# Designing a minibinder against a DUF695 protein

The target was a DUF695 domain-containing protein from Pseudomonadota. Its binding site consisted of an exposed β-strand edge, the sheet beside it, and neighbouring helices and loops, including the C-terminal tail.

Target sequence: MNPNSTSARSWGTVVTHSDEMAIIYRYVDTFHDDWDLSSQPDRIIIAWRYEDETGMPSPNEREHMEELEVALAPVVEEEGFATLALVSTGENLREWIYYTQSGEEFFNRLNTALAPRPKFPIEIRSAADPAWSTYAGFMAALPQG

The binder had 63 residues, with two strands and two helices.

Starting sequence: KSTVTIYKSKEKTEIDREFLEQVSKGERKNVEAEDVEVYEAEEFEEIAREIVRDARYGLNSHQ

Structure prediction before any mutation:
Amino acid sequence: MNPNSTSARSWGTVVTHSDEMAIIYRYVDTFHDDWDLSSQPDRIIIAWRYEDETGMPSPNEREHMEELEVALAPVVEEEGFATLALVSTGENLREWIYYTQSGEEFFNRLNTALAPRPKFPIEIRSAADPAWSTYAGFMAALPQG
Amino acid sequence: KSTVTIYKSKEKTEIDREFLEQVSKGERKNVEAEDVEVYEAEEFEEIAREIVRDARYGLNSHQ
């Protein structure tokens, strides 16, 4: 059991602004050095589209997104099955990027965990990414000044 | 122009509309956050969007 996930993972936040809109990226800043990326070769993107004039979710929408996260995280992250690596929010879209041992089993666990709940407005895509290139590319591009 | 603000937090921090308004008004000063750095990073904005947000559009998973 992990009673304090904050001490187990560090999160960073980066906000980009382009003209009129912002995108907020939350990413895991540090993984344990012995983490084996090849154990989770499938990338899952969960996309939630919302409506707001600012491009950011309202407080109520954020609460509903949190309900999704709370319901899903323990089921898919258990025993190293999947890892949430990056969340982006902005332009009326929030995306969670997981890496998982199996995209097919991820869908099964997700459907089971969410079945007793009202439906969330999400779309889910899976693709092989054994090198974690999406996460690694983001981290490599991050400003270091 | 694209700017980048980096925050580090031990907890999940909700960045809300009010905070973004302060940043978008050209405030380069620290807001009440532990570590805040601001860059002109048009290249990062483009790369992050391409890698992260455009992945959902079926970027070629050649790799």
């Amino acid at each position: 059991m992990n009673p304090n996930s904050t001490s187990a993972r560090s999160w960073g936040t980066v906000v980009t602004h382009s003209d009129e809109m912002a995108i907020i990226y939350r990413y895991v800043d540090t993984f344990h050095d012995d983490w084996d990326l090849s154990s989770q070769p499938d990338r899952i993107i969960i996309a939630w589209r919302y409506e707001d004039e600012t491009g950011m979710p309202s407080p109520n929408e954020r609460e509903h997104m949190e309900e999704l996260e709370v319901a899903l995280a323990p089921v898919v992250e258990e025993e190293g099955f999947a890892t949430l690596a990056l969340v982006s929010t902005g332009e009326n879209l929030r995306e969670w990027i997981y890496y998982t041992q199996s995209g097919e089993e991820f869908f099964n666990r997700l459907n089971t965990a969410l079945a007793p709940r009202p439906k969330f407005p999400i779309e889910i895509r899976s693709a092989a990414d054994p090198a974690w290139s999406t996460y690694a590319g983001f981290m490599a591009a991050l400003p270091q000044g | 122009k694209s700017t980048v603000t980096i925050y580090k937090s031990k907890e999940k921090t909700e960045i809300d509309r009010e905070f973004l308004e302060q940043v978008s008004k050209g405030e380069r000063k620290n807001v009440e956050a532990e570590d805040v750095e601001v860059y002109e990073a048009e290249e990062f904005e483009e790369i992050a969007r391409e890698i992260v947000r455009d992945a959902r559009y079926g970027l070629n998973s050649h790799q």

All structures and outcomes here came from computation, so the rankings reflect predicted interfaces and not measured affinities. Each mutant was made from, and compared with, the best design so far, called the incumbent. Edits always refer to the binder.

1. L20Y changed a first-helix leucine that only grazed the target's Val15, His17 and Ala22, while R49K changed a second-helix arginine salt-bridged to target Glu91. The ranking was essentially unchanged, and neither edit was kept. Tyr20 reached target Ile24, Arg62 and Thr89, and Lys49 held the bridge while touching target Ile23. Losses at binder Lys12, Ile15 and Arg17 may have offset these gains.

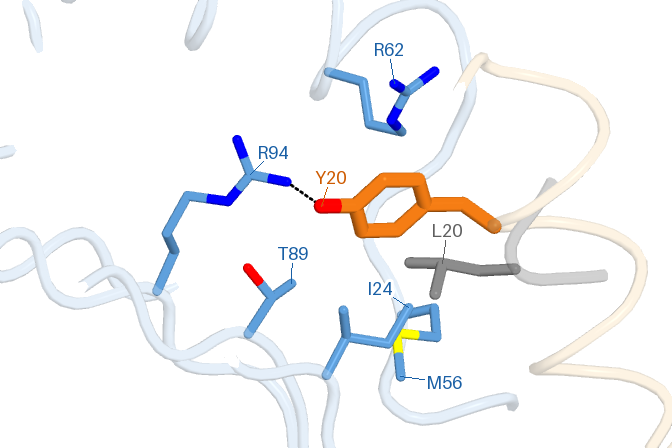
L20Y near target Ile24, Arg62 and Thr89, with the old binder laid onto the new pose, the old side chain gray, the new one orange and target residues blue. In every panel, a dashed line is a polar contact in that particular model; the description keeps to bonds found in a majority of the models.

2. S2V replaced a first-strand serine hydrogen-bonded to the backbone of target His17, and A41D replaced a second-strand alanine that brushed target Pro143. The modelled interface improved, making this mutant the incumbent. Val2 rested against target Ser18 and Asp41 against Pro143. Either contact could have helped.

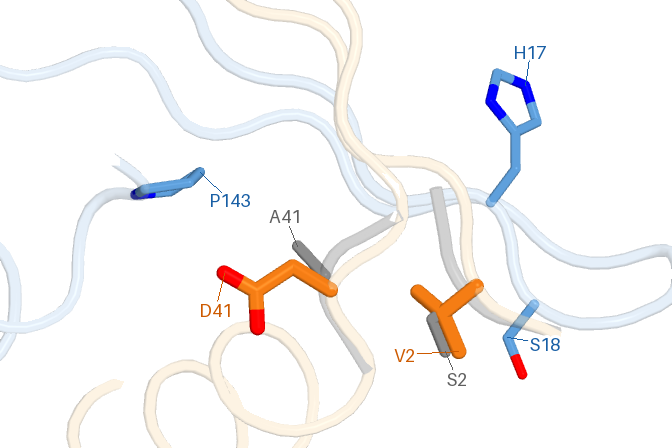
S2V and A41D with target His17, Ser18 and Pro143.

3. F44V altered a second-helix phenylalanine nestled among the target's Val14, Thr16, Phe138, Ala141, Leu142 and Pro143. Computed binding went down sharply, and the incumbent stayed. The mutant could not be placed reliably on the target. Valine was probably too small for this largely hydrophobic pocket, and it is also a poor helix former.

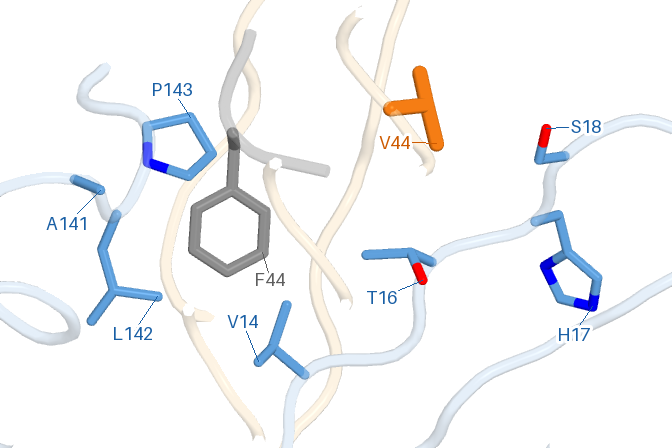
F44V laid onto the earlier design's pose, near target Val14, Thr16, Leu142 and Pro143.

4. F44L put leucine in place of the same pocket-filling ring. This mutant ranked far lower and was dropped, its binding geometry uncertain. Because leucine is hydrophobic and comfortable in helices, the result suggested that the pocket needed the size and flat shape of phenylalanine.

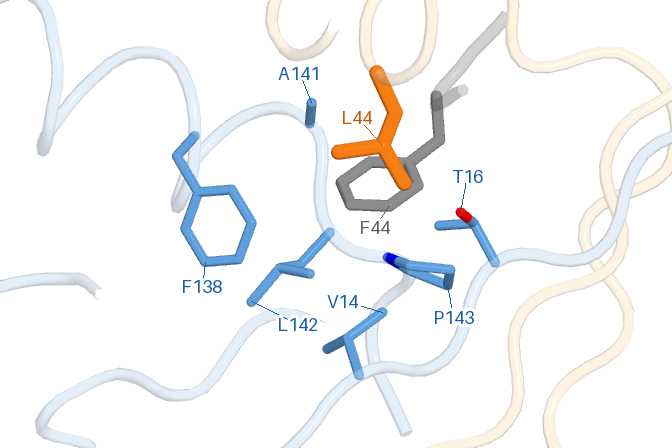
F44L among target Val14, Phe138, Leu142 and Pro143.

5. D16Y changed a first-helix aspartate with no lasting target partner. Alongside it, Y39F removed the hydroxyl from a second-strand tyrosine that lay along target Pro143, Gln144 and Gly145 and hydrogen-bonded to the Gly145 backbone. The predicted effect was strongly negative, so both were discarded. No dependable complex emerged. Loss of that hydrogen bond was one possible cause, and added bulk at binder position 16 another.

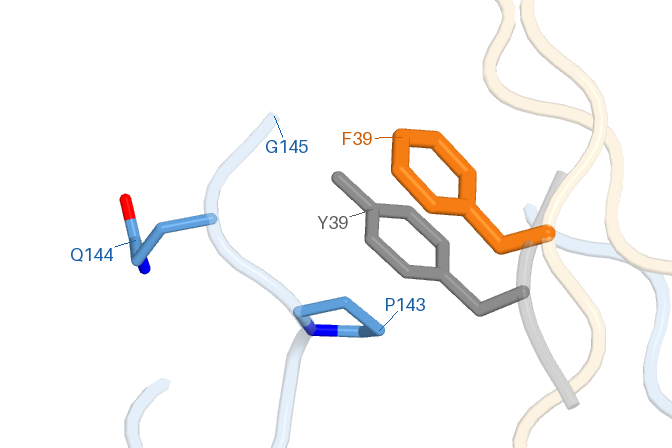
Y39F beside target Pro143, Gln144 and Gly145.

6. D16T changed that same aspartate, this time together with R53L in the second helix. Arg53 had touched target Ile23, Ser88 and Leu93 and hydrogen-bonded to Ser88 and the Gly90 and Leu93 backbones. The modelled interface deteriorated severely, and the incumbent held. The mutant's placement was unresolved. A leucine side chain cannot make those hydrogen bonds, although Thr16 may have shared the blame.

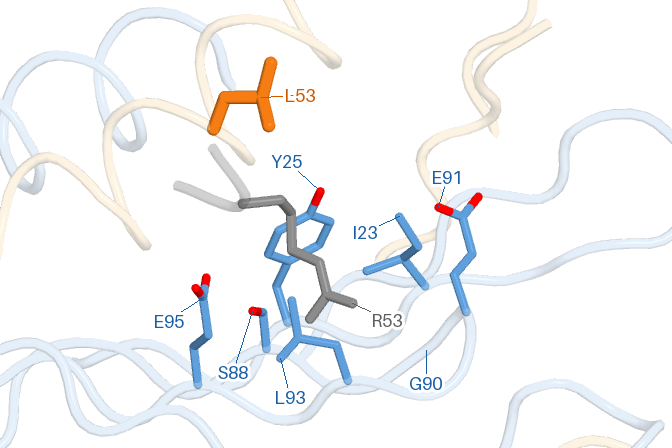
R53L laid onto the earlier design's pose, near target Ile23, Ser88, Gly90 and Leu93.

7. F19A trimmed a first-helix phenylalanine that made no consistent target contact, and F44S replaced the ring seated between target Val14 and Phe138. Computed binding fell steeply, and neither edit survived. There was no trustworthy bound structure to inspect. Given the valine and leucine results, a small polar serine in the pocket was probably enough to explain the fall, leaving the effect of F19A unknown.

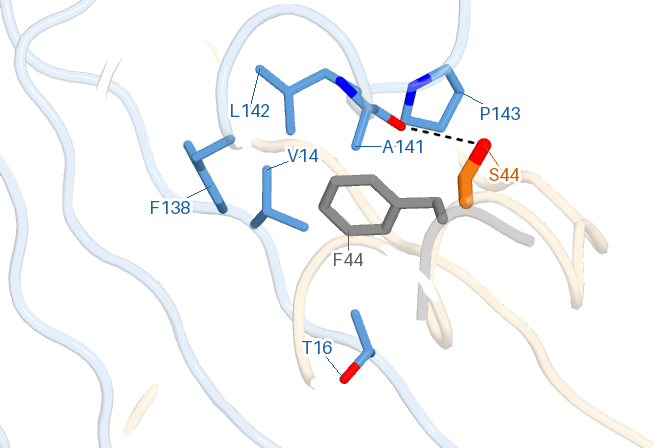
F44S with target Val14, Thr16, Phe138 and Ala141.

8. T5P changed a first-strand threonine whose backbone paired with target Val15, while L20Q changed a leucine resting on target Ile24. The pair ranked far below the incumbent and was set aside, with no clear docking arrangement. Proline lacks a backbone NH and probably disrupted the strand pairing, though polar Gln20 may also have cost a hydrophobic contact.

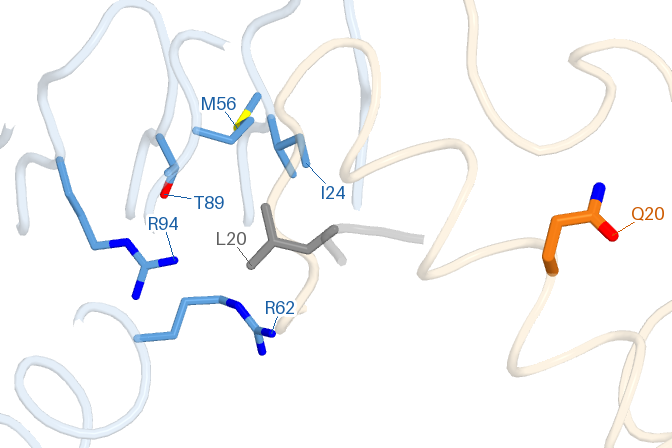
L20Q laid onto the earlier design's pose, near target Ile24, Met56 and Thr89.

9. I6W enlarged a first-strand isoleucine touching target Val14 and Pro143, and R28E reversed the charge of a loop residue with no regular target partner. The predicted effect was negative, and the incumbent remained. How the mutant would sit was unclear. Tryptophan may have crowded the space between the target's strand and tail, but the charge reversal was not tested separately.

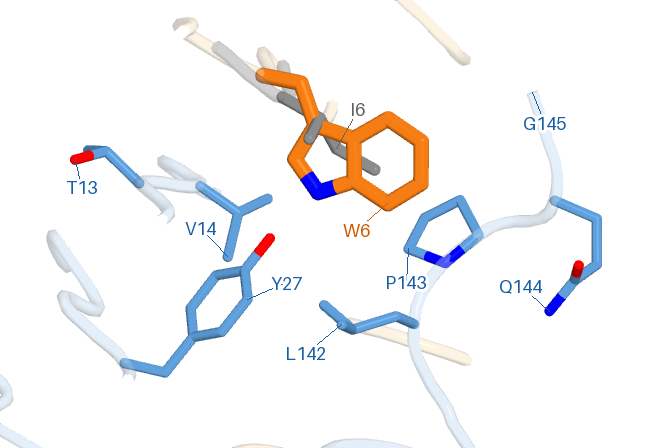
I6W near target Val14, Tyr27, Leu142 and Pro143.

10. Y39Q replaced the tyrosine lying along the target's tail, and A48M lengthened a second-helix alanine facing target Tyr25 and Phe138. Computed binding went down, so both edits were left behind. The prediction gave no reliable orientation. Glutamine may have covered the tail poorly, or methionine may have lacked room against the target's rings.

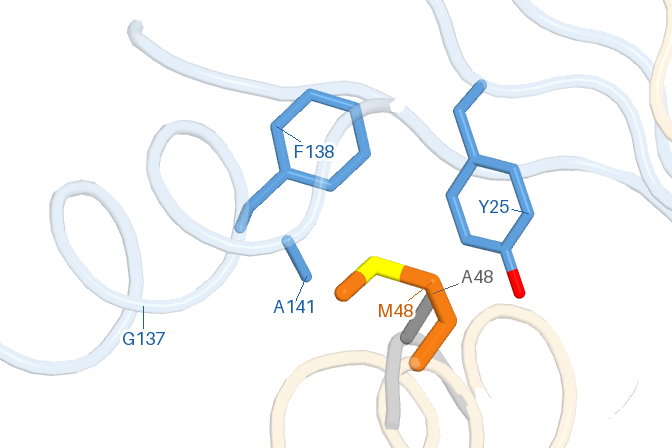
A48M with target Tyr25, Gly137, Phe138 and Ala141.

11. E45T changed a second-helix glutamate touching target Thr16, and A48F changed the alanine facing target Tyr25 and Phe138. A large deterioration of the modelled interface followed, and the mutant was dropped. Its position on the target was in doubt. As with methionine, crowding at binder position 48 was plausible, although neither substitution was tried alone.

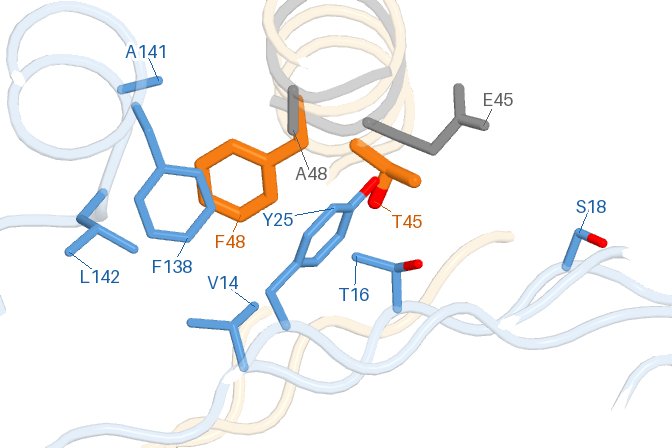
A48F and E45T near target Thr16, Ser18, Tyr25 and Phe138.

12. D16E lengthened the unengaged first-helix aspartate by one carbon, and R49K again replaced the arginine paired with target Glu91. Computed binding went up greatly, and both edits entered the incumbent. Glu16 lay against target Ile24 and Arg26 and formed salt bridges with target Arg26 and Arg94. Lys49 kept its bridge and added target Ile23, while binder Lys12 gained a bridge to target Glu69. Glutamate's longer reach seemed the likeliest explanation, since R49K had brought no net gain alongside L20Y, but no mutant isolated it.

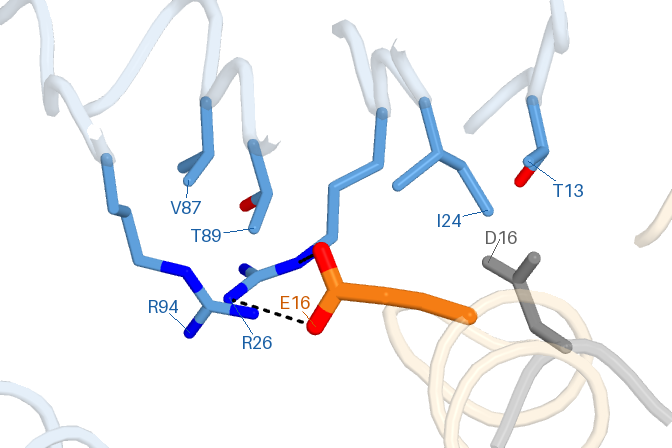
D16E with target Ile24, Arg26 and Arg94.

13. K12I replaced a loop lysine that touched target Trp11 and bridged to target Glu69, while sitting near the like charge of target Arg26. Y39W enlarged the ring on the target's tail. This mutant ranked lower and was not retained. Ile12 touched target Trp11 and Gly12, and Trp39 still covered the tail, but the salt bridge and the hydrogen bond to target Gly145 were gone. Either polar loss could have mattered.

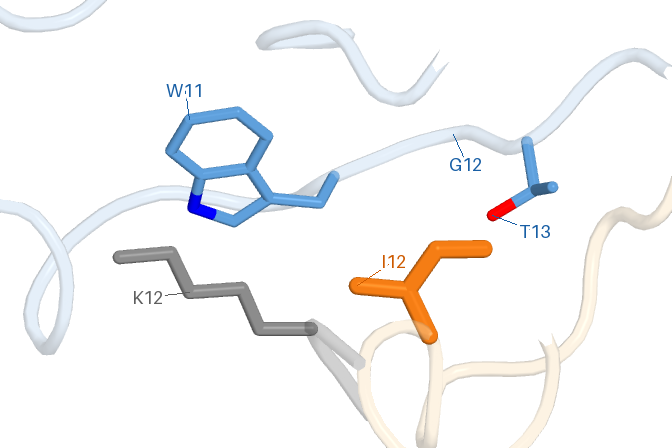
K12I beside target Trp11, Gly12 and Thr13, with the old binder laid onto the new pose.

14. F19L changed a phenylalanine that by now touched target Val15, His17, Ile24 and Met56, and K29A shortened a loop lysine with no persistent target contact. The predicted effect was positive, and both were carried forward. Leu19 settled against target Thr13, Val15 and Ile24, Ala29 met target His17, and binder Leu20 regained Ile24. The smaller side chains may have allowed a closer fit, though their contributions could not be separated.

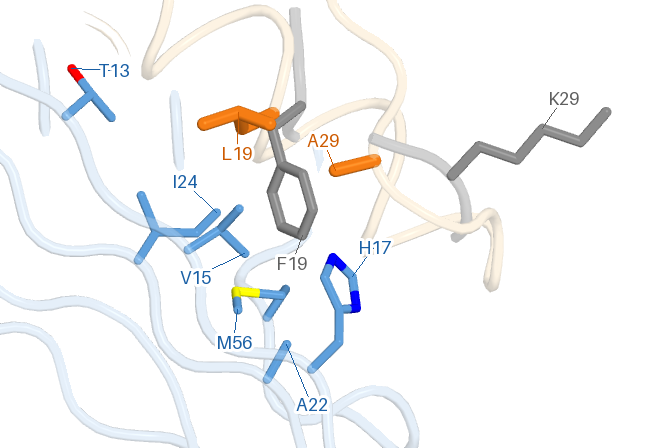
F19L and K29A with target Thr13, Val15, His17 and Ile24.

15. T5V swapped a hydroxyl for a methyl group on the strand residue whose backbone paired with target Val15. The mutant ranked higher and became the incumbent. Val5 preserved the pairing and added nonpolar contact with Val15, while binder Val23 reached target Ile24. Valine probably helped by keeping threonine's strand-friendly branching while better matching a hydrophobic neighbour.

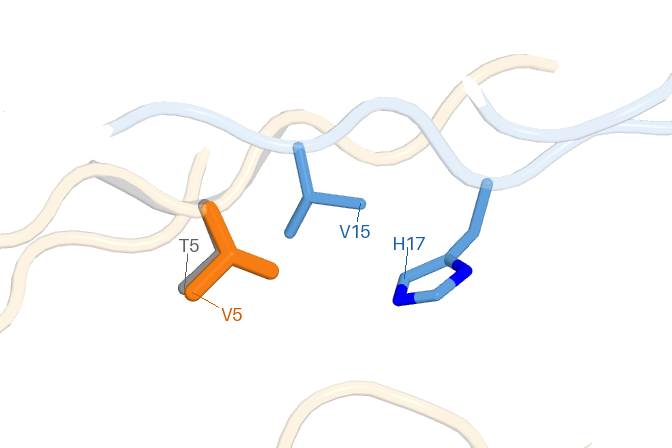
T5V beside target Val15 and His17.

16. K12R changed the loop lysine, which now touched target Trp11, bridged to target Glu69 and Glu77, and remained near target Arg26. Computed binding held about level, so the incumbent kept lysine. Arg12 had the same partners, suggesting that either positive side chain served. A new hydrogen bond from binder Asn60 to the backbone of target Ala128 brought no evident benefit.

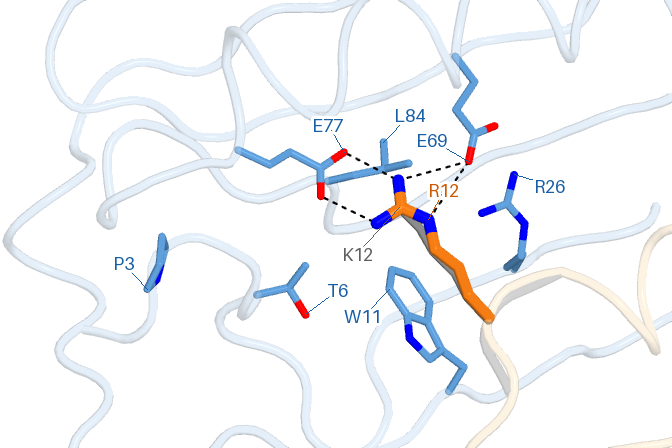
K12R with target Trp11, Arg26, Glu69 and Glu77.

The best design overall was mutant 15, carrying S2V, T5V, D16E, F19L, K29A, A41D and R49K. It ranked far higher than the start, and its interface was predicted with confidence.

Final sequence: KVTVVIYKSKEKTEIERELLEQVSKGERANVEAEDVEVYEDEEFEEIAKEIVRDARYGLNSHQ

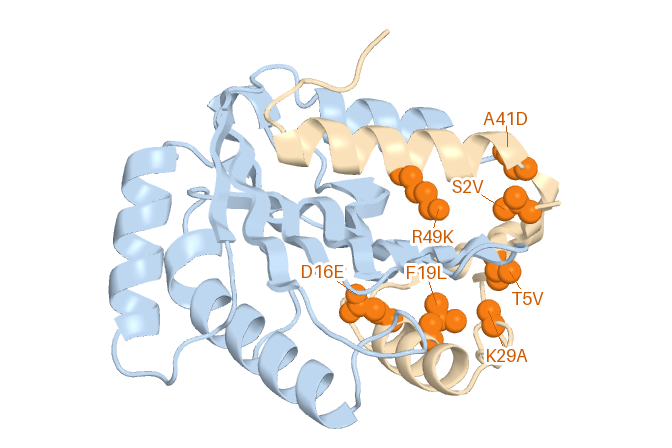
The whole final complex, with the target pale blue, the binder pale orange and side chains that differ from the start as orange spheres.

The predictions favored a binder that extended the target's sheet, with the backbone of binder positions 3, 5, 7 and 9 paired to target His17, Val15, Thr13 and Trp11. Valine suited position 5 better than threonine. The clearest side-chain requirement was binder Phe44, in the pocket between that target strand and the C-terminal region, where even leucine fell far short.

Other preferences rested largely on paired edits and were less certain. The predictions favored binder Glu16 facing target Arg26 and Arg94, lysine or arginine at position 12 facing target Glu69 and Glu77, and leucines at 19 and 20 against target Ile24. They also favored keeping binder Tyr39 on the target's tail, a small Ala48, and Arg53, although its early contacts were not seen in the final model. The changes to avoid were shrinking Phe44 and, more tentatively, putting proline in the pairing strand, adding bulk at binder positions 6 or 48, and removing the charge at 12 or the hydroxyl at 39.